# Minibinder design against a CBS domain protein from Halobacteria

Target sequence: MTVQYIARTDVITVSPDAGIEEVATTMRDKHIGSVVVTEGDQPVGIVTDRDVGVGIWEFDDPRAATVADVMTDDPVTVESDATIYEGLQTAREAGVRRIPITEDGELVGIFTIDDVLVLIGGELGLISEVIQSHSPPYEG

Starting binder sequence: MKVTKEQFKKALKIAKKLMKKYGDQGRPIEFWILLAFQEVAPESVLEYLFDDEEFEELQELHEEYYNNQ

Co-folded model of the target and the binder:
């Protein structure tokens, strides 16, 4: 099985030019701790809630700071036809829980360790709670 | 152990109920079917995740089901 078949395809993205306050609002409203940064359809970075927090304190005027100023460039990604095992190894080696999925350099989804863990070990009654709380604010 | 057509149909019904209850959340139907297999045939989930031939058989059952509706 390849990562494309369990990935989320509704990937939340932002432009490198977006303000860090805009991204913080997105993270809060969508209950997510990281956002893929794209130029067109290509992933060019990842920004985390930690990156935003550091950016707010390091800039003289946080309203002038952009996602490009605080993001991690050259994000670790996997191809959509990578096996689940390859996706898990890549995540472990990079020390990340969420990996953008690409096809021909274009963003097509997000692969997560947590989704694999839910599939392997979830009971149906507990699965619904984990899925609904997958992106809770401030838990992580 | 291979999944029967009856087990697949049961898993698909459970998957559709989950998706109706929670929305698909931008996840492919295969994700929801694999979740449903935790109830129907939990031993098969690892095979579908890590064995390409077993996953291809599941995809063929899924395609056959939709082509016959």
């Amino acid at each position: 099985m390849t990562v494309q078949y369990i990935a989320r395809t509704d990937v939340i993205t932002v432009s490198p030019d977006a303000g860090i306050e805009e991204v913080a609002t997105t993270m809060r409203d969508k209950h997510i701790g990281s956002v893929v940064v794209t130029e067109g359809d290509q992933p060019v970075g990842i920004v985390t809630d930690r990156d935003v927090g550091v950016g707010i304190w390091e800039f003289d005027d946080p309203r002038a700071a952009t996602v490009a100023d605080v993001m991690t460039d050259d994000p670790v990604t996997v191809e959509s036809d990578a096996t689940i095992y390859e996706g898990l190894q890549t995540a472990r080696e990079a020390g990340v829980r969420r990996i953008p999925i690409t096809e021909d350099g274009e963003l097509v989804g997000i692969f997560t360790i947590d989704d694999v863990l839910v599939l392997i070990g979830g009971e149906l009654g507990l699965i619904s709670e984990v899925i609904q709380s997958h992106s809770p604010p401030y838990e992580g | 152990m291979k999944v029967t057509k009856e087990q697949f149909k049961k898993a698909l019904k459970i998957a559709k109920k989950l998706m109706k209850k929670y929305g698909d959340q931008g996840r492919p139907i295969e994700f929801w079917i694999l979740l449903a297999f935790q109830e129907v045939a939990p031993e098969s989930v690892l095979e579908y995740l890590f064995d390409d031939e077993e996953f291809e058989e599941l995809q063929e059952l899924h395609e056959e089901y939709y082509n016959n509706q």

All structures and effects on binding described here were predicted by computer, and none was measured.

## Trial 1. Binder positions 30, 46 and 49

With serine in place of Glu30, phenylalanine in place of Leu46 and tyrosine in place of Leu49, the design came out far behind the baseline, initially the starting binder, in the prediction. Glu30 had rested on the target's Tyr5, while the two leucines of the binder's third helix lay against the target's Ile120, with Leu49 also reaching Leu119. The variant could not be placed reliably. Two aromatic rings may have crowded this hydrophobic patch, but the mutations were not tested separately.

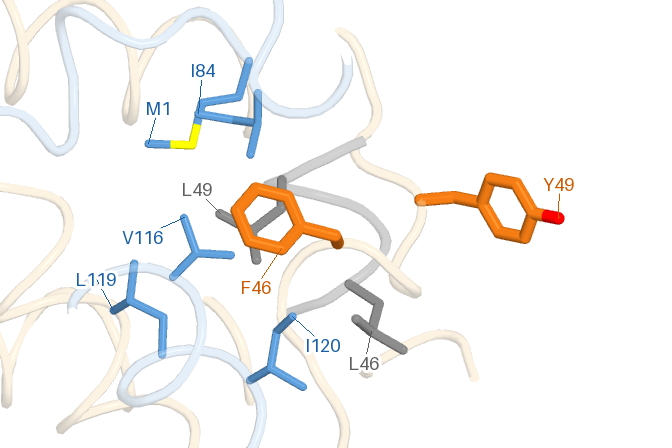
Phenylalanine in place of Leu46 and tyrosine in place of Leu49, overlaid on the baseline pose with target Ile84, Leu119 and Ile120; old side chains are gray, new ones orange and target residues blue. Throughout, dashed lines are the polar contacts of just the one model drawn; the description keeps to bonds found in a majority of the models.

## Trial 2. Binder position 35

Valine in place of Leu35 was predicted to diminish binding. From the binder's second helix, the leucine had reached the target's Leu119 and Ile127, whereas the variant had no dependable binding mode. Valine is also hydrophobic, but it is shorter and less at home in a helix, so it may have fallen short of that surface.

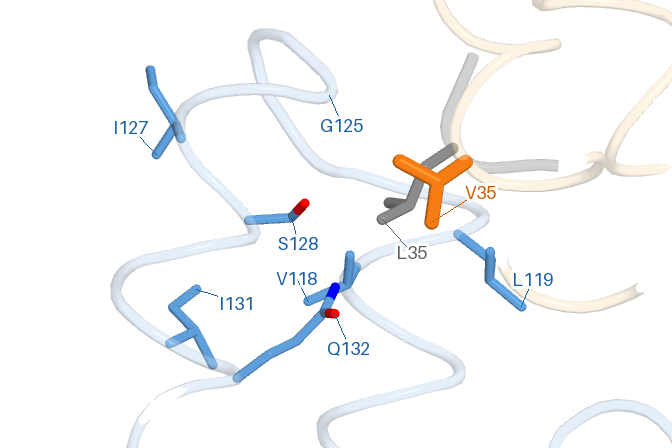
Valine in place of Leu35, with target Val118, Leu119 and Ile127.

## Trial 3. Binder positions 27, 32 and 35

Glutamine in place of Arg27, leucine in place of Trp32 and glutamate in place of Leu35 were together predicted to be severely damaging. Arg27 had formed a salt bridge with the target's Asp115 and lain against its Arg8, despite their like charges. Trp32 had covered the target's Ile131. No convincing complex emerged, and the missing positive charge, the smaller side chain at 32 or an acid facing the target's Leu119 could each have contributed.

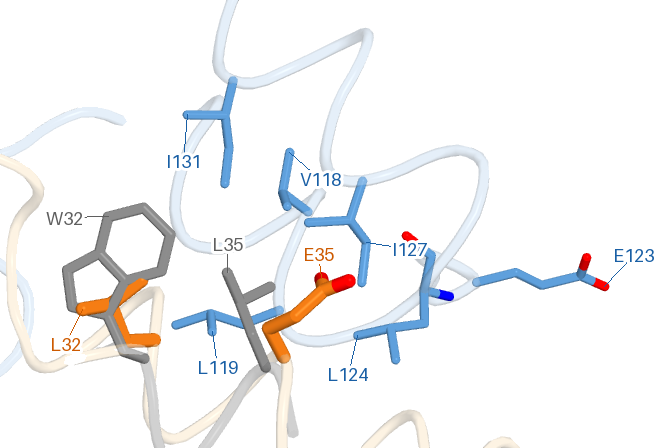
Glutamate in place of Leu35 and leucine in place of Trp32, overlaid on the baseline pose with target Leu119, Ile127 and Ile131.

## Trial 4. Binder positions 26 and 51

The design with leucine in place of Gly26 and tryptophan in place of Asp51 fell far behind in the prediction. Both sites were in loops. The backbone of Gly26 had made hydrogen bonds with the target's Thr9, while Asp51 had no consistent partner on the target. The variant's position was left uncertain. Glycine allows close approach and unusual backbone angles, which leucine may have prevented, although the tryptophan could also have been responsible.

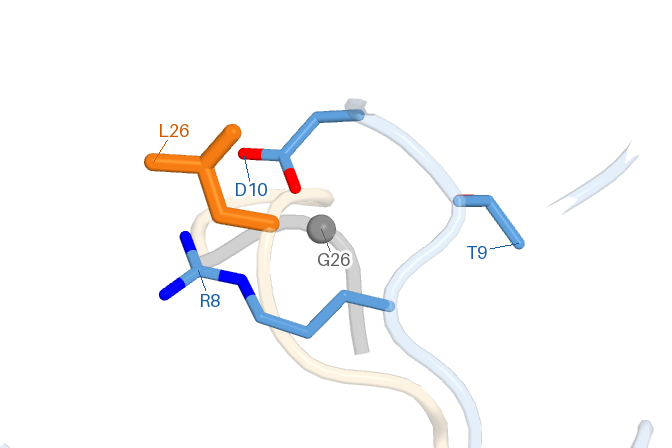
Leucine in place of Gly26, overlaid on the baseline pose with target Arg8, Thr9 and Asp10.

## Trial 5. Binder position 55

Arginine in place of Phe55 was predicted to be damaging. The ring, on the binder's fourth helix, had sat against the target's Met1 and Tyr5, and with arginine the prediction settled on no clear arrangement. A flexible, charged side chain was probably a poor substitute for a flat, nonpolar face.

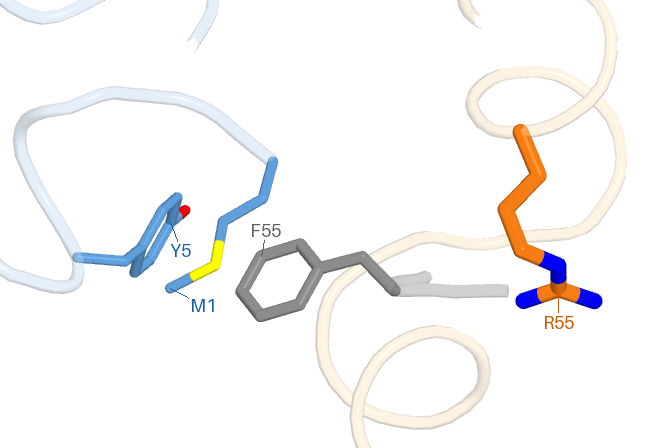
Arginine in place of Phe55, overlaid on the baseline pose with target Met1 and Tyr5.

## Trial 6. Binder positions 48 and 51

Histidine in place of Tyr48, combined with asparagine in place of Asp51, was predicted to diminish binding sharply. Tyr48, in the third helix, had only grazed the target's Met1, and Asp51 had made no lasting contact. Even so, the variant could not be positioned with confidence. The contacts did not explain this result.

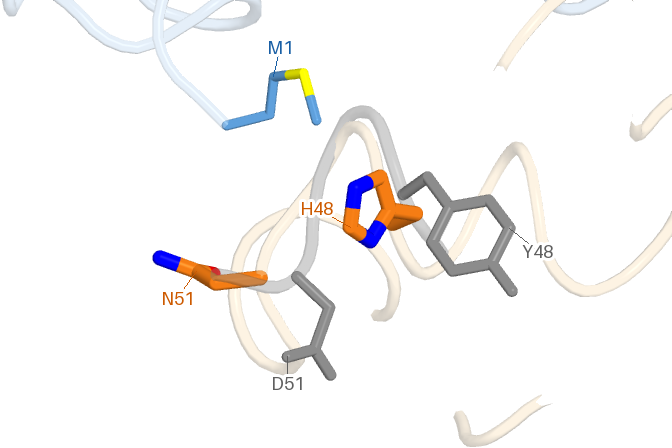
Histidine in place of Tyr48 and asparagine in place of Asp51, with target Met1.

## Trial 7. Binder position 28

With asparagine in place of Pro28, the design came out ahead in the prediction and became the baseline. The proline, in the loop before the second helix, had leaned on the target's Tyr5. Asparagine instead made a hydrogen bond to the backbone of the target's Gln4, while binder Phe31 lost touch with target Ile6. Proline cannot donate a hydrogen bond, so the gain plausibly came from offering a polar partner to the target's exposed backbone.

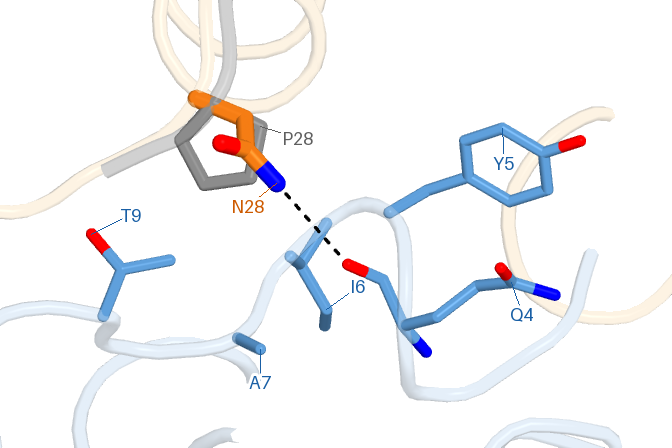
Asparagine in place of Pro28, with target Gln4, Tyr5, Ile6 and Ala7.

## Trial 8. Binder positions 44 and 46

Methionine in place of Ser44 and valine in place of Leu46 were predicted to be advantageous, and both joined Asn28 in the baseline. Position 44 had no regular contact with the target before or after, and shortening residue 46 gave up its contact with the target's Ile120. Elsewhere, binder Phe31 regained the target's Ile6. These mutations in the third helix may have acted indirectly, through the binder's own packing, and neither could be credited alone.

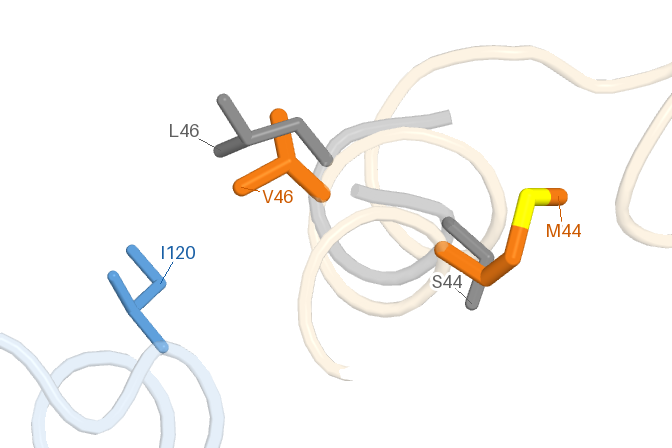
Valine in place of Leu46 and methionine in place of Ser44, with target Ile120.

## Trial 9. Binder positions 18, 34 and 59

A large loss of binding was predicted for glutamate in place of Leu18, phenylalanine in place of Leu34 and arginine in place of Gln59. Leu34 had fitted against the target's Met1 and Leu119, Gln59 by now only brushed the target's Tyr5, and Leu18 lay outside the interface. No reliable complex was found. The ring may have been too bulky at 34, or the new charge at 18 may have unsettled the binder's fold.

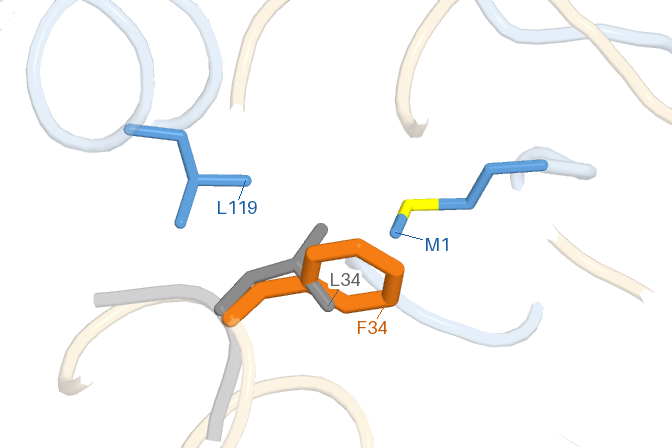
Phenylalanine in place of Leu34, with target Met1 and Leu119.

## Trial 10. Binder positions 18 and 22

Valine in place of Leu18 and proline in place of Tyr22 put the design far behind in the prediction. Neither position held a steady target contact in the baseline or the variant. However, the binder shifted, and its Gln25 lost a backbone hydrogen bond to the target's Arg8. Both new residues are poorer helix formers, proline especially, so they may have distorted the first helix and the binding loop after it.

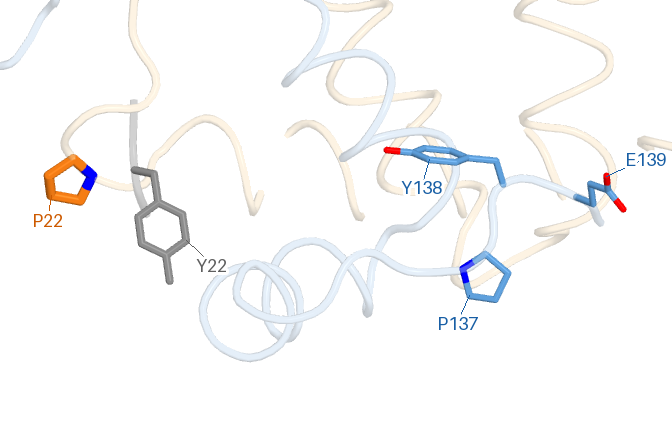
Proline in place of Tyr22, with target Pro137, Tyr138 and Glu139.

## Trial 11. Binder position 55

Tyrosine in place of Phe55 was predicted to be strongly damaging. The new ring lay against the target's Met1 and Tyr5 just as the old one had, so the contacts offered no explanation. One possibility was that the added hydroxyl lacked room or a hydrogen-bonding partner in a site suited to a purely nonpolar ring.

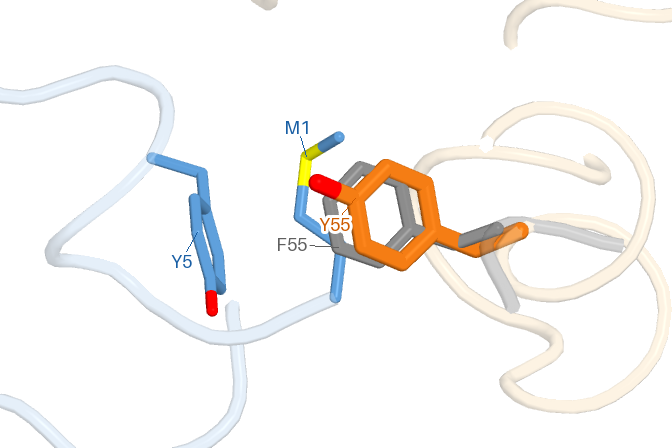
Tyrosine in place of Phe55, with target Met1 and Tyr5.

## Trial 12. Binder positions 27 and 30

With tyrosine in place of both Arg27 and Glu30, predicted binding was greatly diminished. Tyrosine could not reproduce the salt bridge from Arg27 to the target's Asp115, and a ring at 30 may have crowded the target's Tyr5, on which the glutamate had rested. The variant had no well-defined placement, and the two effects could not be separated.

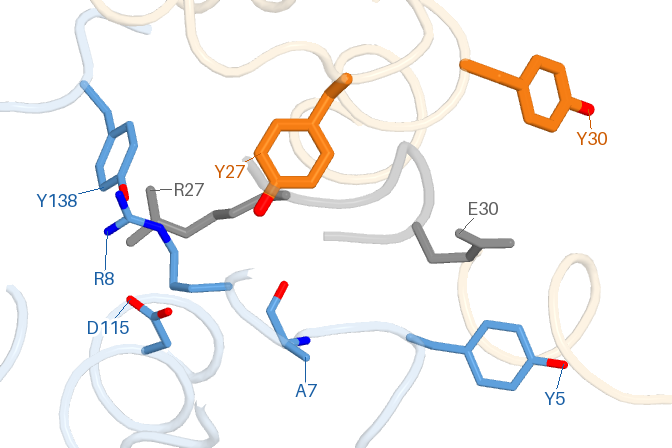
Tyrosine in place of Arg27 and Glu30, overlaid on the baseline pose with target Tyr5, Arg8 and Asp115.

## Trial 13. Binder position 55

Isoleucine in place of Phe55 came out far behind in the prediction. It did not keep the ring's contacts with the target's Met1 and Tyr5, and binder Asp52 lost its hydrogen bond to the backbone of that methionine. The binder moved, bringing its Glu54 against the target's Tyr85 and its Glu57 into a hydrogen bond with the same residue, without making up the loss. Taken with arginine and tyrosine, this suggested that position 55 needed both the shape and the nonpolar character of phenylalanine.

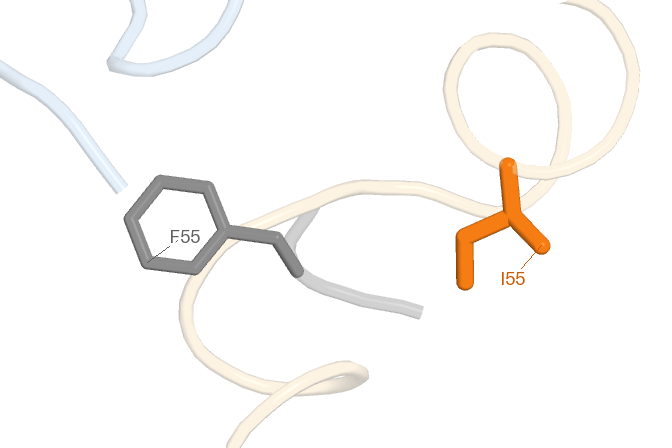
Isoleucine in place of Phe55, with the old binder overlaid on the new pose and no target residue near enough to draw.

## Trial 14. Binder positions 31 and 39

Leucine in place of Phe31 and tryptophan in place of Glu39 were predicted to do heavy damage. Phe31, in the second helix, had spanned the target's Ile6, Asp115 and Leu119, whereas Glu39 had no stable contact. The variant lacked a trustworthy binding mode. Leucine may have underfilled the ring's space, though an effect of the tryptophan was not excluded.

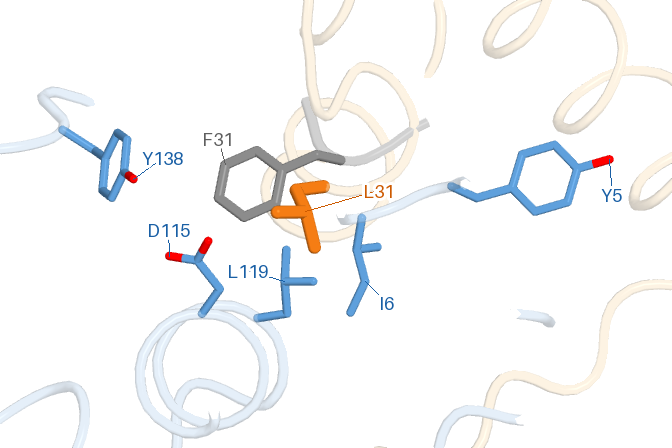
Leucine in place of Phe31, overlaid on the baseline pose with target Ile6, Asp115 and Leu119.

## Trial 15. Binder positions 27, 31 and 52

The combination of alanine in place of Arg27, methionine in place of Phe31 and glutamate in place of Asp52 was predicted to diminish binding greatly. It removed both the charge and the ring that had met the target's Asp115, and lengthened the residue that had hydrogen-bonded to the backbone of the target's Met1. Any of these could have accounted for the absence of a clear complex.

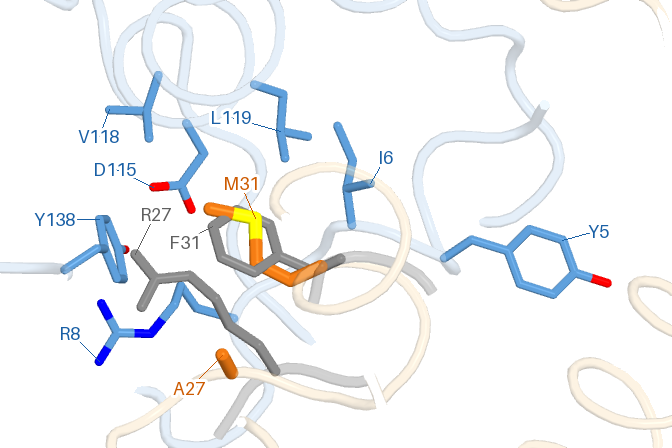
Methionine in place of Phe31 and alanine in place of Arg27, overlaid on the baseline pose with target Ile6, Arg8, Asp115 and Leu119.

## Trial 16. Binder positions 25, 34 and 59

Glutamate in place of Gln25, with methionine in place of both Leu34 and Gln59, left the design far behind in the prediction. Residue 25 lost its backbone hydrogen bond to the target's Arg8 and only skimmed that residue and Asp10, whose negative charge may have repelled it. Met34 kept the contacts with the target's Met1 and Leu119, while Met59 lost the faint one with the target's Tyr5. Binder Leu49 gained target Met1, but binder Phe50 let go of target Tyr85. No single cause could be isolated.

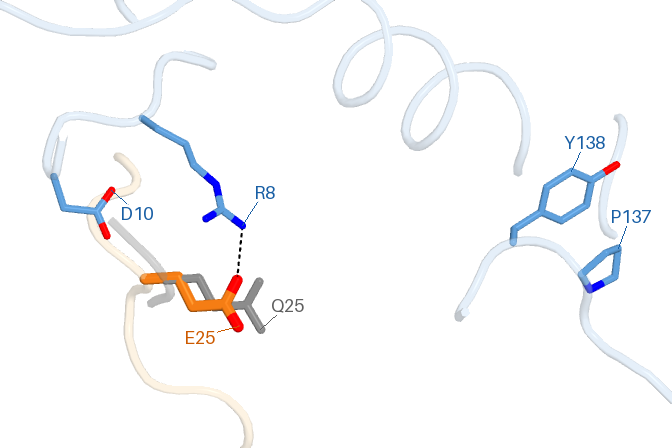
Glutamate in place of Gln25, with target Arg8 and Asp10.

## Trial 17. Binder position 31

Valine in place of Phe31 was predicted to be highly damaging. The ring had bridged the target's Ile6, Asp115 and Leu119, and without it the binder found no assured position. Because this mutation stood alone, it showed that Phe31 mattered in its own right. Together with the leucine and methionine variants, it suggested that the site called for a broad aromatic side chain.

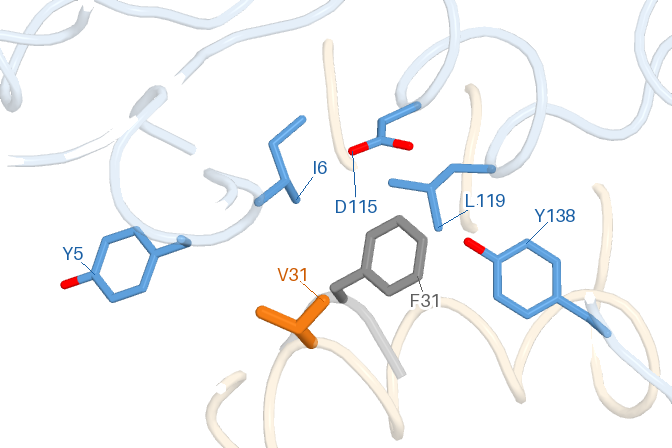
Valine in place of Phe31, overlaid on the baseline pose with target Ile6, Asp115 and Leu119.

## Trial 18. Binder positions 30, 35 and 54

Asparagine in place of Glu30, tyrosine in place of Leu35 and arginine in place of Glu54 were predicted to boost binding, and all were kept. Asn30 still rested on the target's Tyr5 and added a hydrogen bond to its backbone. Tyr35 lay against the target's Val118, where leucine had met Leu119. Position 54 stayed out of regular contact.

The binder also shifted. Its Asn28 traded the backbone of the target's Gln4 for those of Tyr5 and Ala7 and settled against Ile6, while its Asp52 released the target's Met1. The added backbone hydrogen bonds were a plausible source of the gain, but no one mutation could be credited.

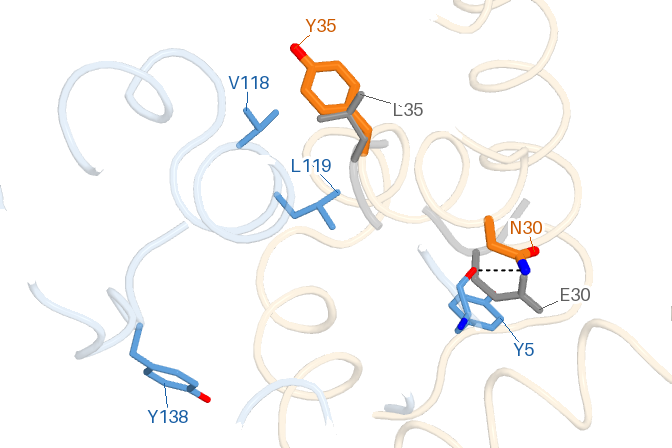
Tyrosine in place of Leu35 and asparagine in place of Glu30, with target Tyr5, Val118 and Leu119.

## The final design and what the predictions favored

The best design was that of trial 18, which carried Asn28, Asn30, Tyr35, Met44, Val46 and Arg54. It came out far ahead of the starting binder in the prediction, with a confidently modelled interface.

Final binder sequence: MKVTKEQFKKALKIAKKLMKKYGDQGRNINFWILYAFQEVAPEMVVEYLFDDERFEELQELHEEYYNNQ

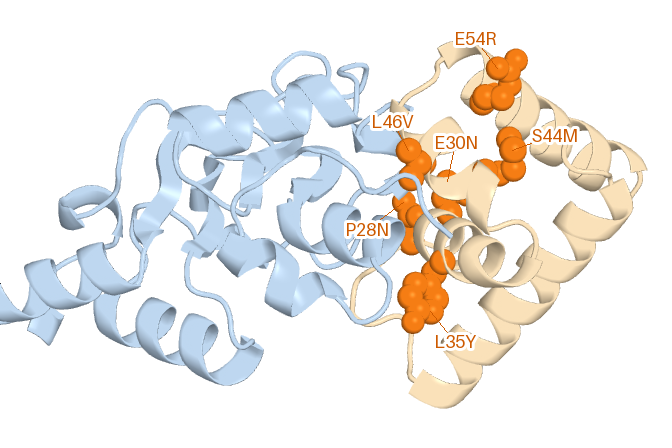
The whole final complex, with the target pale blue, the binder pale orange and the side chains that differ from the start as orange spheres.

Along the target's N-terminal stretch, from Tyr5 to Thr9, the predictions favored hydrogen bonds involving backbone atoms. The binder supplied these through Gln25, Gly26 and the short amide side chains of Asn28 and Asn30. Beside them, Arg27 paired with the target's Asp115. Every variant lacking that arginine fared much worse, although each carried other mutations too.

On the target's hydrophobic surface, the predictions favored well-fitted nonpolar side chains. Binder Phe31 covered target Ile6, Val118 and Leu119, and binder Phe55 covered target Met1 and Tyr5, with binder Leu34 touching both patches. Position 35 appeared to need a large, uncharged residue. Binder Val45, Leu49 and Phe50 extended the interface across target Ile84, Tyr85, Leu88, Leu119 and Ile120. At the edges, binder Gln38 hydrogen-bonded to the backbone of target Val118 and Leu119, and binder Leu58 and His62 met target Tyr5.

The clearest things to avoid, according to the predictions, were shrinking Phe31, putting valine at 35 and replacing Phe55, even with tyrosine. Combined mutations gave weaker warnings against a bulky residue at 26, an acid at 25 or 35, and proline in the binder's first helix.